# Designing a nanobody against a Micrarchaeota DNA-binding protein

The target is a double-stranded DNA-binding domain protein from Candidatus Micrarchaeota, possibly a single domain of it.

Target sequence: MSEEEELEQIKKKKLEAKKANEQLKATLRVALEEGAYNRIMNVAVANEELYLTAAKNVLVYYKRTGRKMNEVDLLSLLRAIKEQTETKTTITFHKK

Starting nanobody, numbered sequentially along the chain: QVQLQESGGGLVQAGGSLRLSCAASGRTSSLLEMGWFRQAPGKEREFVATIFLFSHGKYYTDSVKGRFTISRDNAKNTVYLQMNSLKPDDTAVYYCAATLELALYPPEEEDYDYWGQGTQVTVSS

Predicted complex (target, then binder):
């Protein structure tokens, strides 16, 4: 494969990824109430893996219910997904 | 790891009622949905009812709508199935199930990650 062909494939993959990301954002705009949309876009900046997992479940929720997910439900969903992965630095509490 | 334990099955006359319970233990805060499936002798396991754990949402197979009600406690550790106006066709082993990810409707056996051992419901005519 020539150097020119490799560069062209890289450009094509980047364009496809950009289009896919834009399509996902547009679909989430339809599937989420405004407060929830703003919340998940903040997640997208901070934690891509959490964002993509949450987005998948939001879309299924929308397809099953026909309703936009609100911010309260989105926060509950995010909490449950974080419990699944335990991606986090452990915060040890002395007592409570 | 999540464990599910059903209770409340038994023998009842047609037209009667039963209430099934499913107690979840372990990492239950990671679950997104729980529900009930049933399997009559010689038949495939079929969806009965499901409930979201993070949101509002209850779903029923057509043959039980208006007769069965799924609910959960505030701690999301126990899910109930209130079965009213029972018919002989409702006779089956009832299984509690739970999943980490939502799946498209209708729910299928393959969509669920955790299962209970089952509780027998027998409806006599």
């Amino acid at each position: 494969m020539s150097e020119e062909e490799e560069l062209e494939q890289i450009k094509k993959k980047k364009l496809e990824a950009k289009k896919a990301n834009e399509q996902l954002k547009a679909t989430l705009r339809v599937a989420l109430e405004e407060g929830a949309y703003n919340r998940i876009m903040n997640v997208a900046v901070a934690n891509e893996e959490l964002y993509l997992t949450a987005a998948k479940n939001v879309l299924v929720y929308y397809k099953r219910t026909g309703r936009k997910m609100n911010e309260v439900d989105l926060l509950s969903l995010l909490r449950a997904i974080k419990e699944q992965t335990e991606t986090k630095t452990t915060i040890t509490f002395h007592k409570k | 790891q999540v464990q599910l334990q059903e209770s409340g099955g038994g023998l009842v006359q047609a037209g009667g009622s039963l209430r099934l319970s499913c107690a979840a233990s372990g990492r239950t805060s990671s679950l997104l949905e729980m529900g009930w499936f049933r399997q009559a002798p010689g038949k495939e396991r079929e969806f009965v009812a499901t409930i979201f754990l993070f949101s509002h949402g209850k779903y029923y197979t057509d043959s039980v709508k208006g007769r069965f009600t799924i609910s959960r406690d505030n701690a999301k550790n126990t899910v109930y199935l209130q079965m009213n106006s029972l018919k002989p066709d409702d006779t089956a082993v009832y299984y509690c199930a739970a999943t980490l990810e939502l799946a498209l409707y209708p729910p299928e056996e393959e969509d669920y990650d955790y299962w209970g051992q089952g509780t027998q419901v027998t409806v006599s005519s």

All structures and binding outcomes here are computed predictions, untested by experiment.

## Round 1: T50→R

What happens when T50, in the binder's CDR2, becomes arginine? Predicted binding is sharply reduced. Threonine only grazes target R64, and with arginine no reliable complex emerges. A long, positive side chain probably crowds and repels R64.

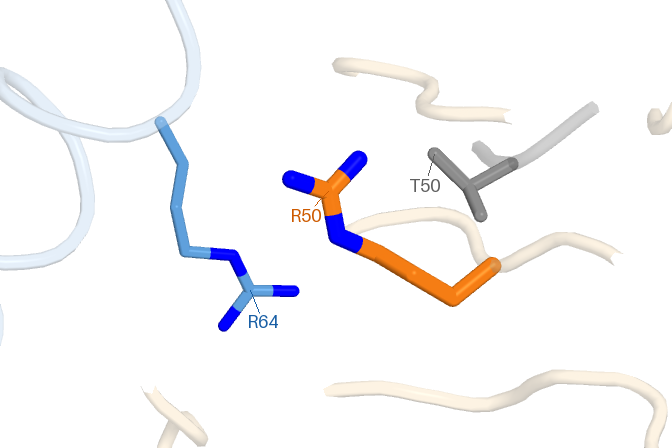
T50→R beside target R64, with the old side chain gray, the new one orange and target residues blue. In every panel, a dashed line is a polar contact in that particular model; only those that persist from model to model count as bonds in the text.

## Round 2: S29→G, S30→A, S55→N, L102→F

How do these substitutions, spread over all three CDRs, fare together? They score far below the starting design.

In CDR1, G29 lacks the hydroxyl that hydrogen-bonded to target E83, while A30 preserves serine's contacts. In CDR2, N55 still hydrogen-bonds to target Y61 and D73 but no longer packs against D73. In CDR3, F102 adds packing with target N57 and L77, while binder F54 loses L77. No single substitution can be blamed.

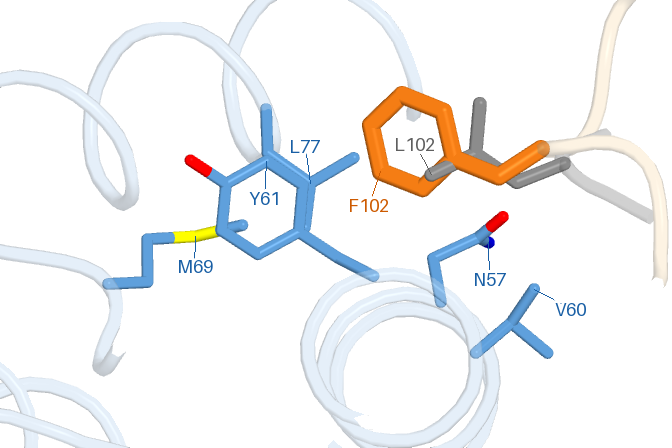
L102→F among target N57, V60, Y61, M69 and L77.

## Round 3: T28→P

Does proline at position 28 of CDR1 make a difference? It is predicted to strengthen binding and is carried forward in the best design so far.

Neither residue touches the target steadily. Binder S55 gains packing against target Y61, while binder R27 and S29 lose their hydrogen bonds to target E83. These contacts hardly explain the gain. Proline restricts the backbone and may hold the loop in a useful shape.

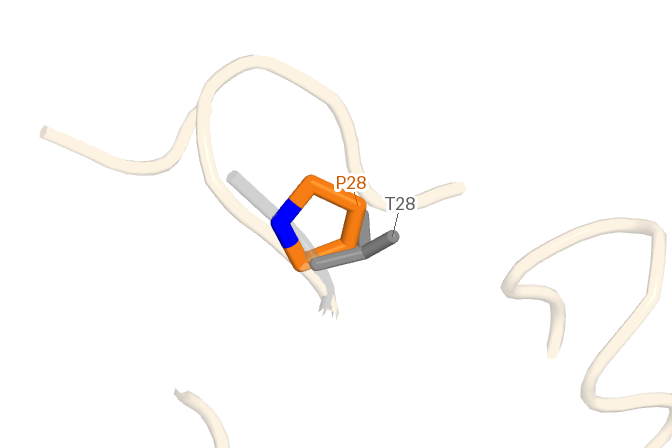
T28→P, with no target residue near enough to draw.

## Round 4: A103→D

What does an acid do at position 103 of CDR3? It is expected to reduce affinity.

Like alanine, aspartate hydrogen-bonds to target R64 through its backbone, and its charge finds no salt bridge. Contacts shift elsewhere in both directions, including binder S55 losing its hydrogen bond and packing with target Y61. An unpaired carboxylate near the greasy target V60 may be costly.

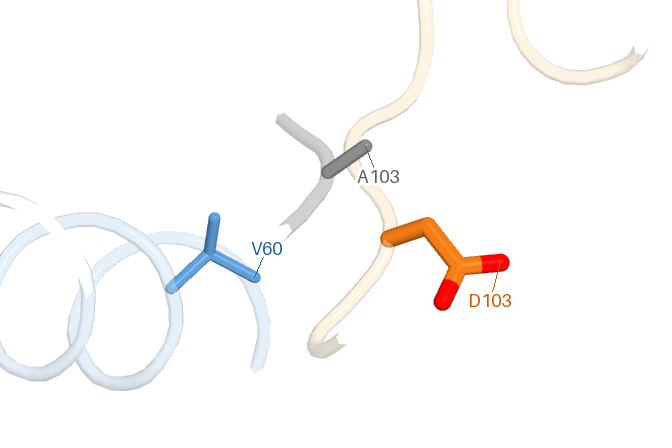
A103→D near target V60.

## Round 5: S30→P, F52→Y, S55→R, L104→Y

Can the interface accommodate this set? The variant scores far below the best design so far, with no dependable docking.

Proline could disturb the backbone through which binder residue 30 bonds to target Q84. Arginine replaces the small S55 hydroxyl that bonds to target Y61 and D73. The tyrosines enlarge side chains already resting against target Y61, R64 and T65 (position 52) and K63 (position 104). Any of these could contribute.

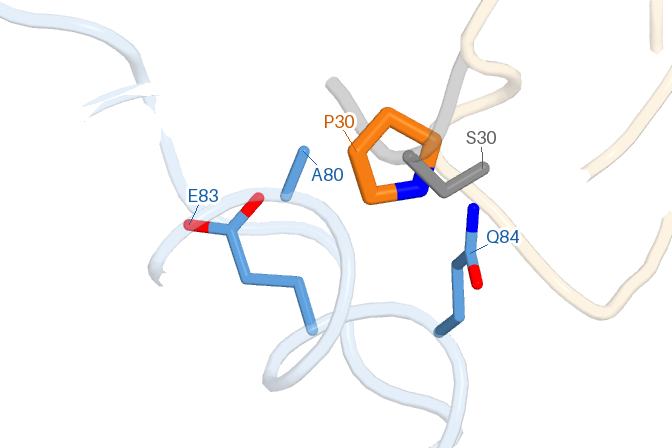
S30→P beside target A80, E83 and Q84.

## Round 6: F54→I

Can isoleucine stand in for phenylalanine in CDR2? The substitution is predicted to weaken binding.

The ring of F54 spreads across target Y61, M69, D73, S76 and L77, whereas isoleucine reaches only S76 and L77. Both side chains are hydrophobic, so the likely difference is shape: a broad ring covers this patch better than a short, branched chain.

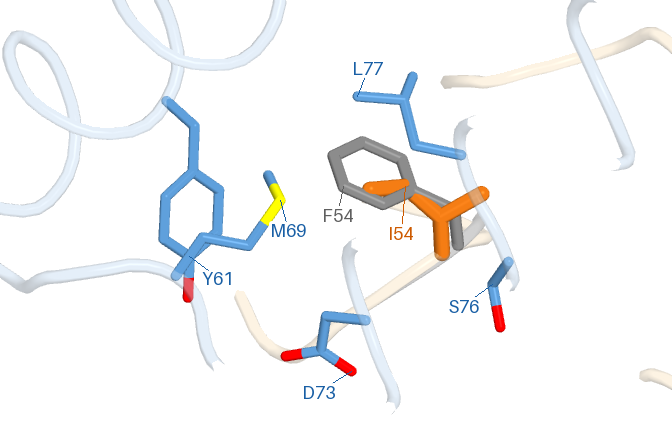
F54→I against target Y61, M69, D73, S76 and L77.

## Round 7: A103→K

And a positive charge at position 103? Predicted binding is essentially unchanged, so alanine stays.

The backbone bond to target R64 persists. New hydrogen bonds from binder R27 to target E83 and from binder H56 to target R67 bring no net benefit. Lysine may be easier to accommodate than aspartate because its long chain can carry the charge out into solvent.

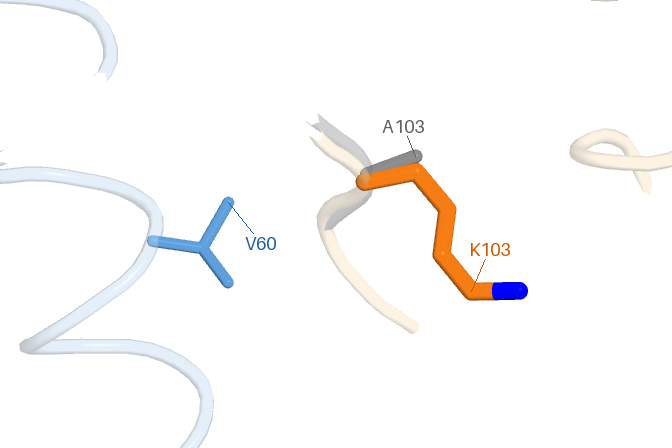
A103→K near target V60.

## Round 8: S30→A, F52→M, F54→V, L102→F

What comes of redistributing hydrophobic bulk among the loops? This combination is expected to reduce affinity.

A30 keeps serine's contacts, and F102 adds target N57 and L77. However, M52 loses target T65, and V54 gives up target Y61, M69 and L77. The shrinkage at 54 echoes round 6 and is a plausible cause, though it is not isolated here.

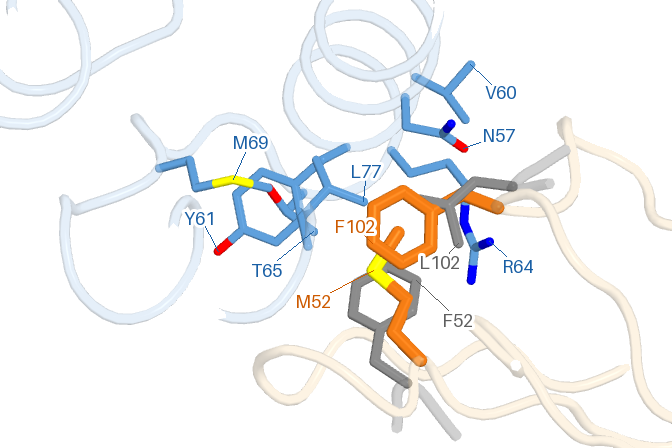
L102→F and F52→M with target N57, V60, Y61, R64, T65, M69 and L77.

## Round 9: F52→R, S55→N, L104→E, Y105→D

How does a more charged CDR2 and CDR3 perform? Predicted binding falls steeply.

E104 forms a salt bridge with target K63, but R52 brings a like charge close to target R64 and loses packing on R64 and T65. N55 loses target Y61, and D105, like the tyrosine before it, only brushes R64. Repulsion and lost packing plausibly outweigh the new ion pair.

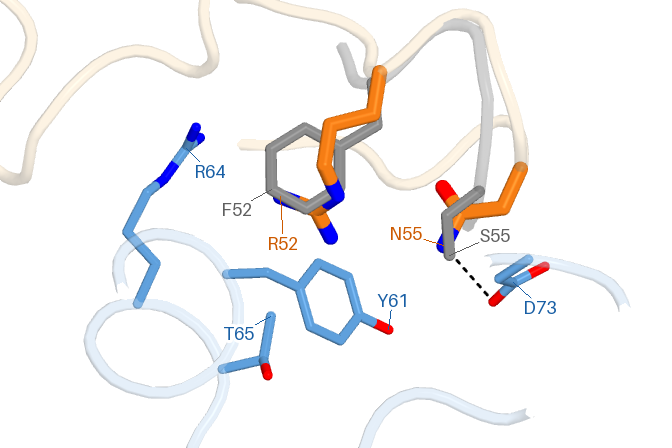
F52→R and S55→N near target Y61, R64, T65 and D73.

## Round 10: S29→I, S30→R, E33→I, F52→M

What if three CDR1 substitutions accompany methionine at 52? The result scores far below the best design so far and has no trustworthy placement on the target.

Bulky residues replace the serines lying against target E83 and Q84, and I33 cannot make E33's salt bridge to target R64. M52 alters another neighbor of R64. Crowding and the lost charge pair are both reasonable suspects.

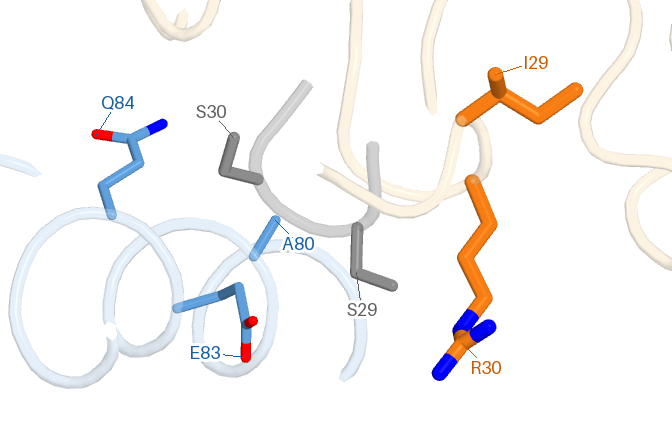
S30→R and S29→I, overlaid on the earlier design's pose, beside target A80, E83 and Q84.

## Round 11: F54→R, E101→Y, A103→I, Y105→V

How does arginine at 54 fare alongside a more hydrophobic CDR3? The set is predicted to weaken binding greatly, and no convincing complex forms.

Arginine puts a charge where F54 covered target M69 and L77, and Y101 removes a salt bridge to target K56. I103 and V105 place branched side chains at positions near target R64. Their separate effects are unknown.

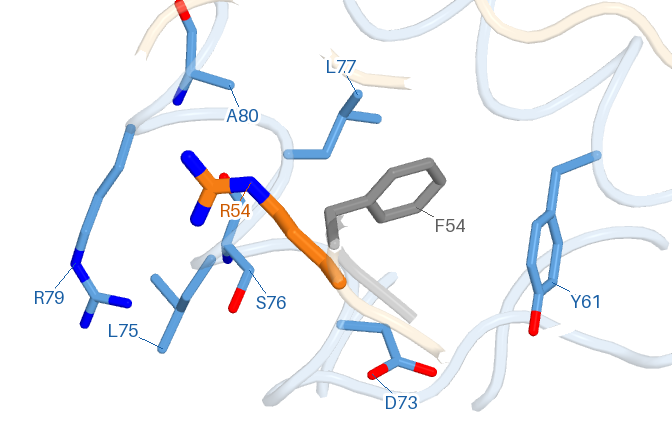
F54→R, overlaid on the earlier design's pose, with target Y61, D73, L75, S76, L77, R79 and A80.

## Round 12: L102→Y

What does tyrosine alone do at position 102? It is expected to reduce affinity severely.

Tyrosine keeps leucine's backbone bond to target N57 and its packing on V60 and Y61, and adds packing on N57. Elsewhere, binder S29, S30 and F54 lose packing against target E83, Q84 and Y61, respectively. The hydroxyl may fit poorly here and nudge the other loops out of place.

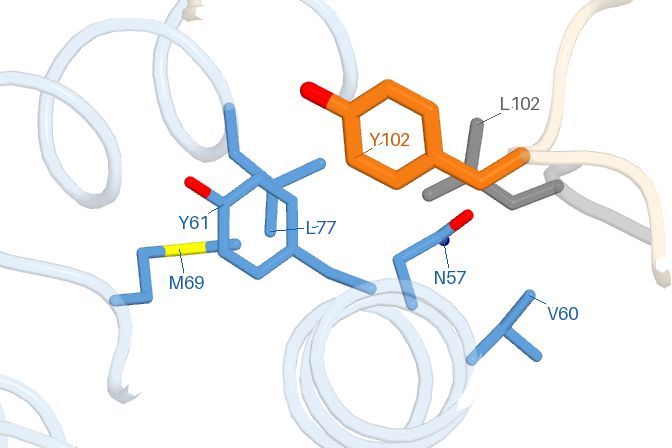
L102→Y among target N57, V60, Y61, M69 and L77.

## Round 13: E101→N

Does position 101 of CDR3 need its charge? With asparagine, predicted binding is about the same, and glutamate is retained.

The salt bridge to target K56 gives way to a hydrogen bond with target N57. One polar contact seems able to replace the other.

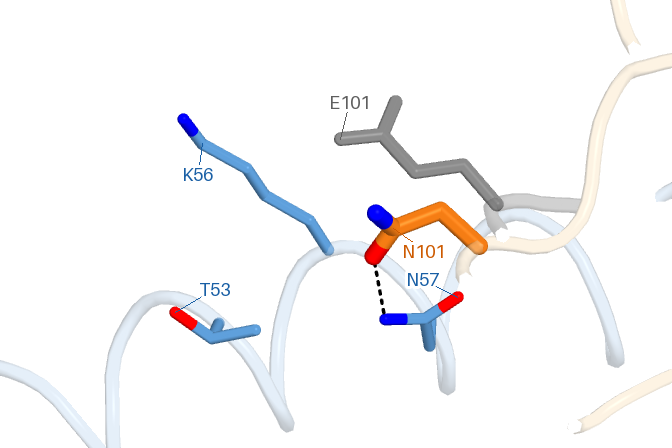
E101→N near target T53, K56 and N57.

## Round 14: R27→L, F52→A, S55→L, E101→S

What follows from exchanging these side chains across the three loops? Predicted binding is greatly reduced, with no settled docking arrangement.

Alanine removes the ring covering target Y61, R64 and T65, and leucine cannot make S55's hydrogen bonds to Y61 and D73. Binder R27, which rested on target T87, also goes, as does the bridge to target K56. Since round 13 tolerates losing that bridge, the CDR2 changes are stronger suspects.

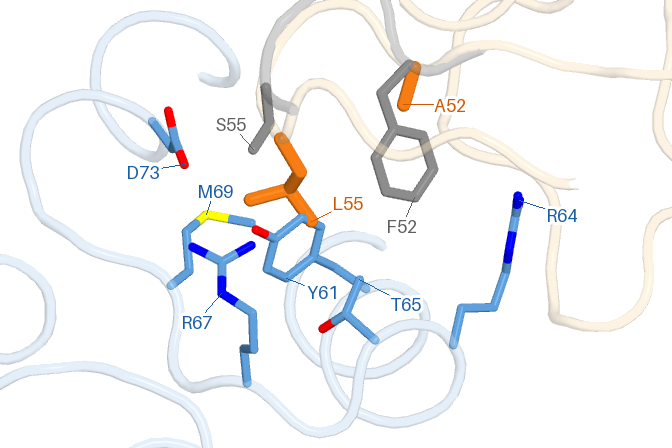
S55→L and F52→A, overlaid on the earlier design's pose, with target Y61, R64, T65, R67, M69 and D73.

## Round 15: R27→K, F52→E, Y59→I, E101→L

How does a set that includes an acid at 52 fare? It scores far below the best design so far and yields no credible complex.

Glutamate might in principle pair with target R64, but it replaces a hydrophobic ring, while I59 removes another ring that lay against R64. L101 offers target K56 and N57 no polar side chain, and K27 alters the residue touching target T87. The cause remains unresolved.

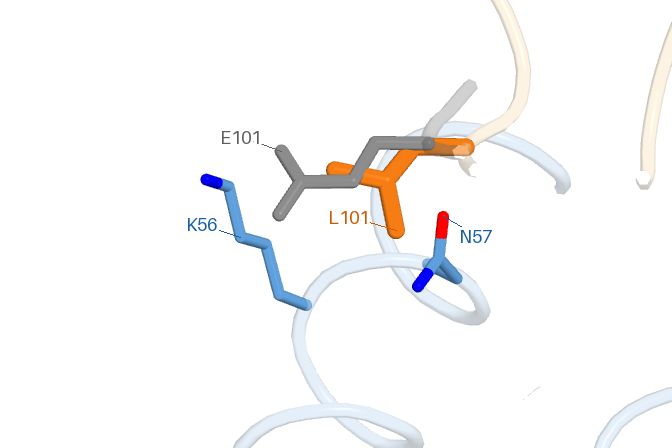
E101→L, overlaid on the earlier design's pose, near target K56 and N57.

## Round 16: L102→W

Is there room for tryptophan at 102? This substitution is predicted to weaken binding drastically, leaving the nanobody without a reliable position.

Leucine nestles against target V60 and Y61 while its backbone bonds to N57. The double ring is probably too large to preserve that arrangement.

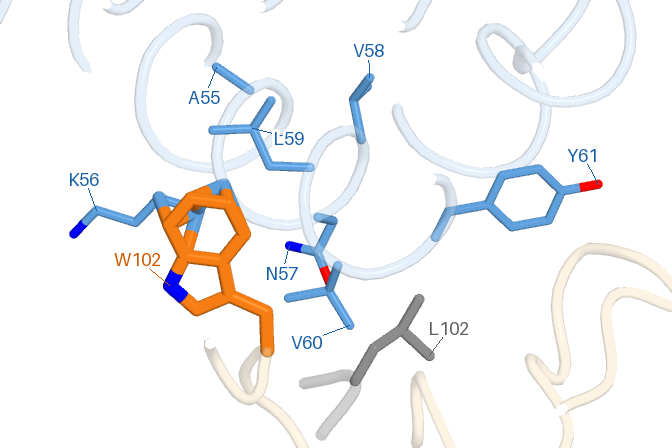
L102→W beside target residues A55 through Y61.

## Round 17: F52→M, L102→F, A103→P, P107→R

What happens when methionine at 52 joins three CDR3 substitutions? The combination is expected to enhance affinity and becomes the best design so far.

M52 packs on target Y61 and T65 but gives up R64, which binder P106 now contacts. F102 keeps leucine's interactions and adds packing on target N57. P103 preserves the backbone bond to R64, and residue 107 has no steady contact before or after. Binder L104 gains target V60, while binder F54 loses Y61 and M69, so those particular contacts appear dispensable.

Proline may stiffen CDR3 helpfully, but no substitution earns the credit alone. M52 and F102 both appear in the lower-scoring round 8, so their context matters.

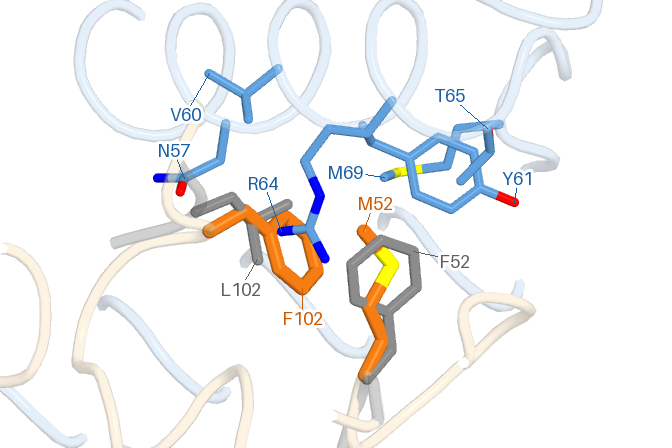
L102→F and F52→M with target N57, V60, Y61, R64, T65 and M69.

## The resulting design

The best design overall carries T28→P, F52→M, L102→F, A103→P and P107→R. It scores above the starting nanobody, and its interface is modelled with confidence.

Final sequence: QVQLQESGGGLVQAGGSLRLSCAASGRPSSLLEMGWFRQAPGKEREFVATIMLFSHGKYYTDSVKGRFTISRDNAKNTVYLQMNSLKPDDTAVYYCAATLEFPLYPREEEDYDYWGQGTQVTVSS

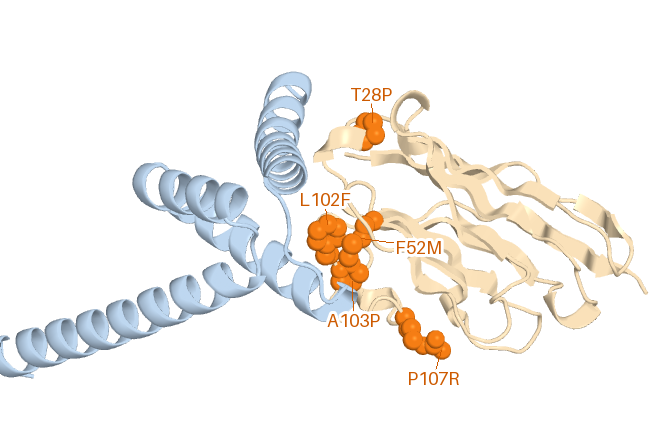
The whole final complex, with the target pale blue, the binder pale orange and side chains that differ from the start as orange spheres.

## What this target wants from a binder

The predictions favor hydrophobic cover for the target's helical surface. Binder position 102 lies against target N57, V60 and Y61 and suits leucine or, in the right context, phenylalanine. Position 52, over target Y61 and T65, takes phenylalanine or methionine in these designs. Position 54 prefers an aromatic ring over target D73, S76 and L77.

Around that core, the best design keeps binder E33 paired with target R64 and a small hydroxyl at 55 bonded to target Y61 and D73. The binder's backbone at 30 and 100 bonds to target Q84, at 102 to N57, and at 103 to R64. Position 101 accepts glutamate or asparagine. Proline is favored at 28, probably for loop shape, and fits at 103 alongside the other final substitutions.

The predictions argue against arginine near target R64, aspartate at 103, a smaller branched residue at 54, and tyrosine or tryptophan at 102.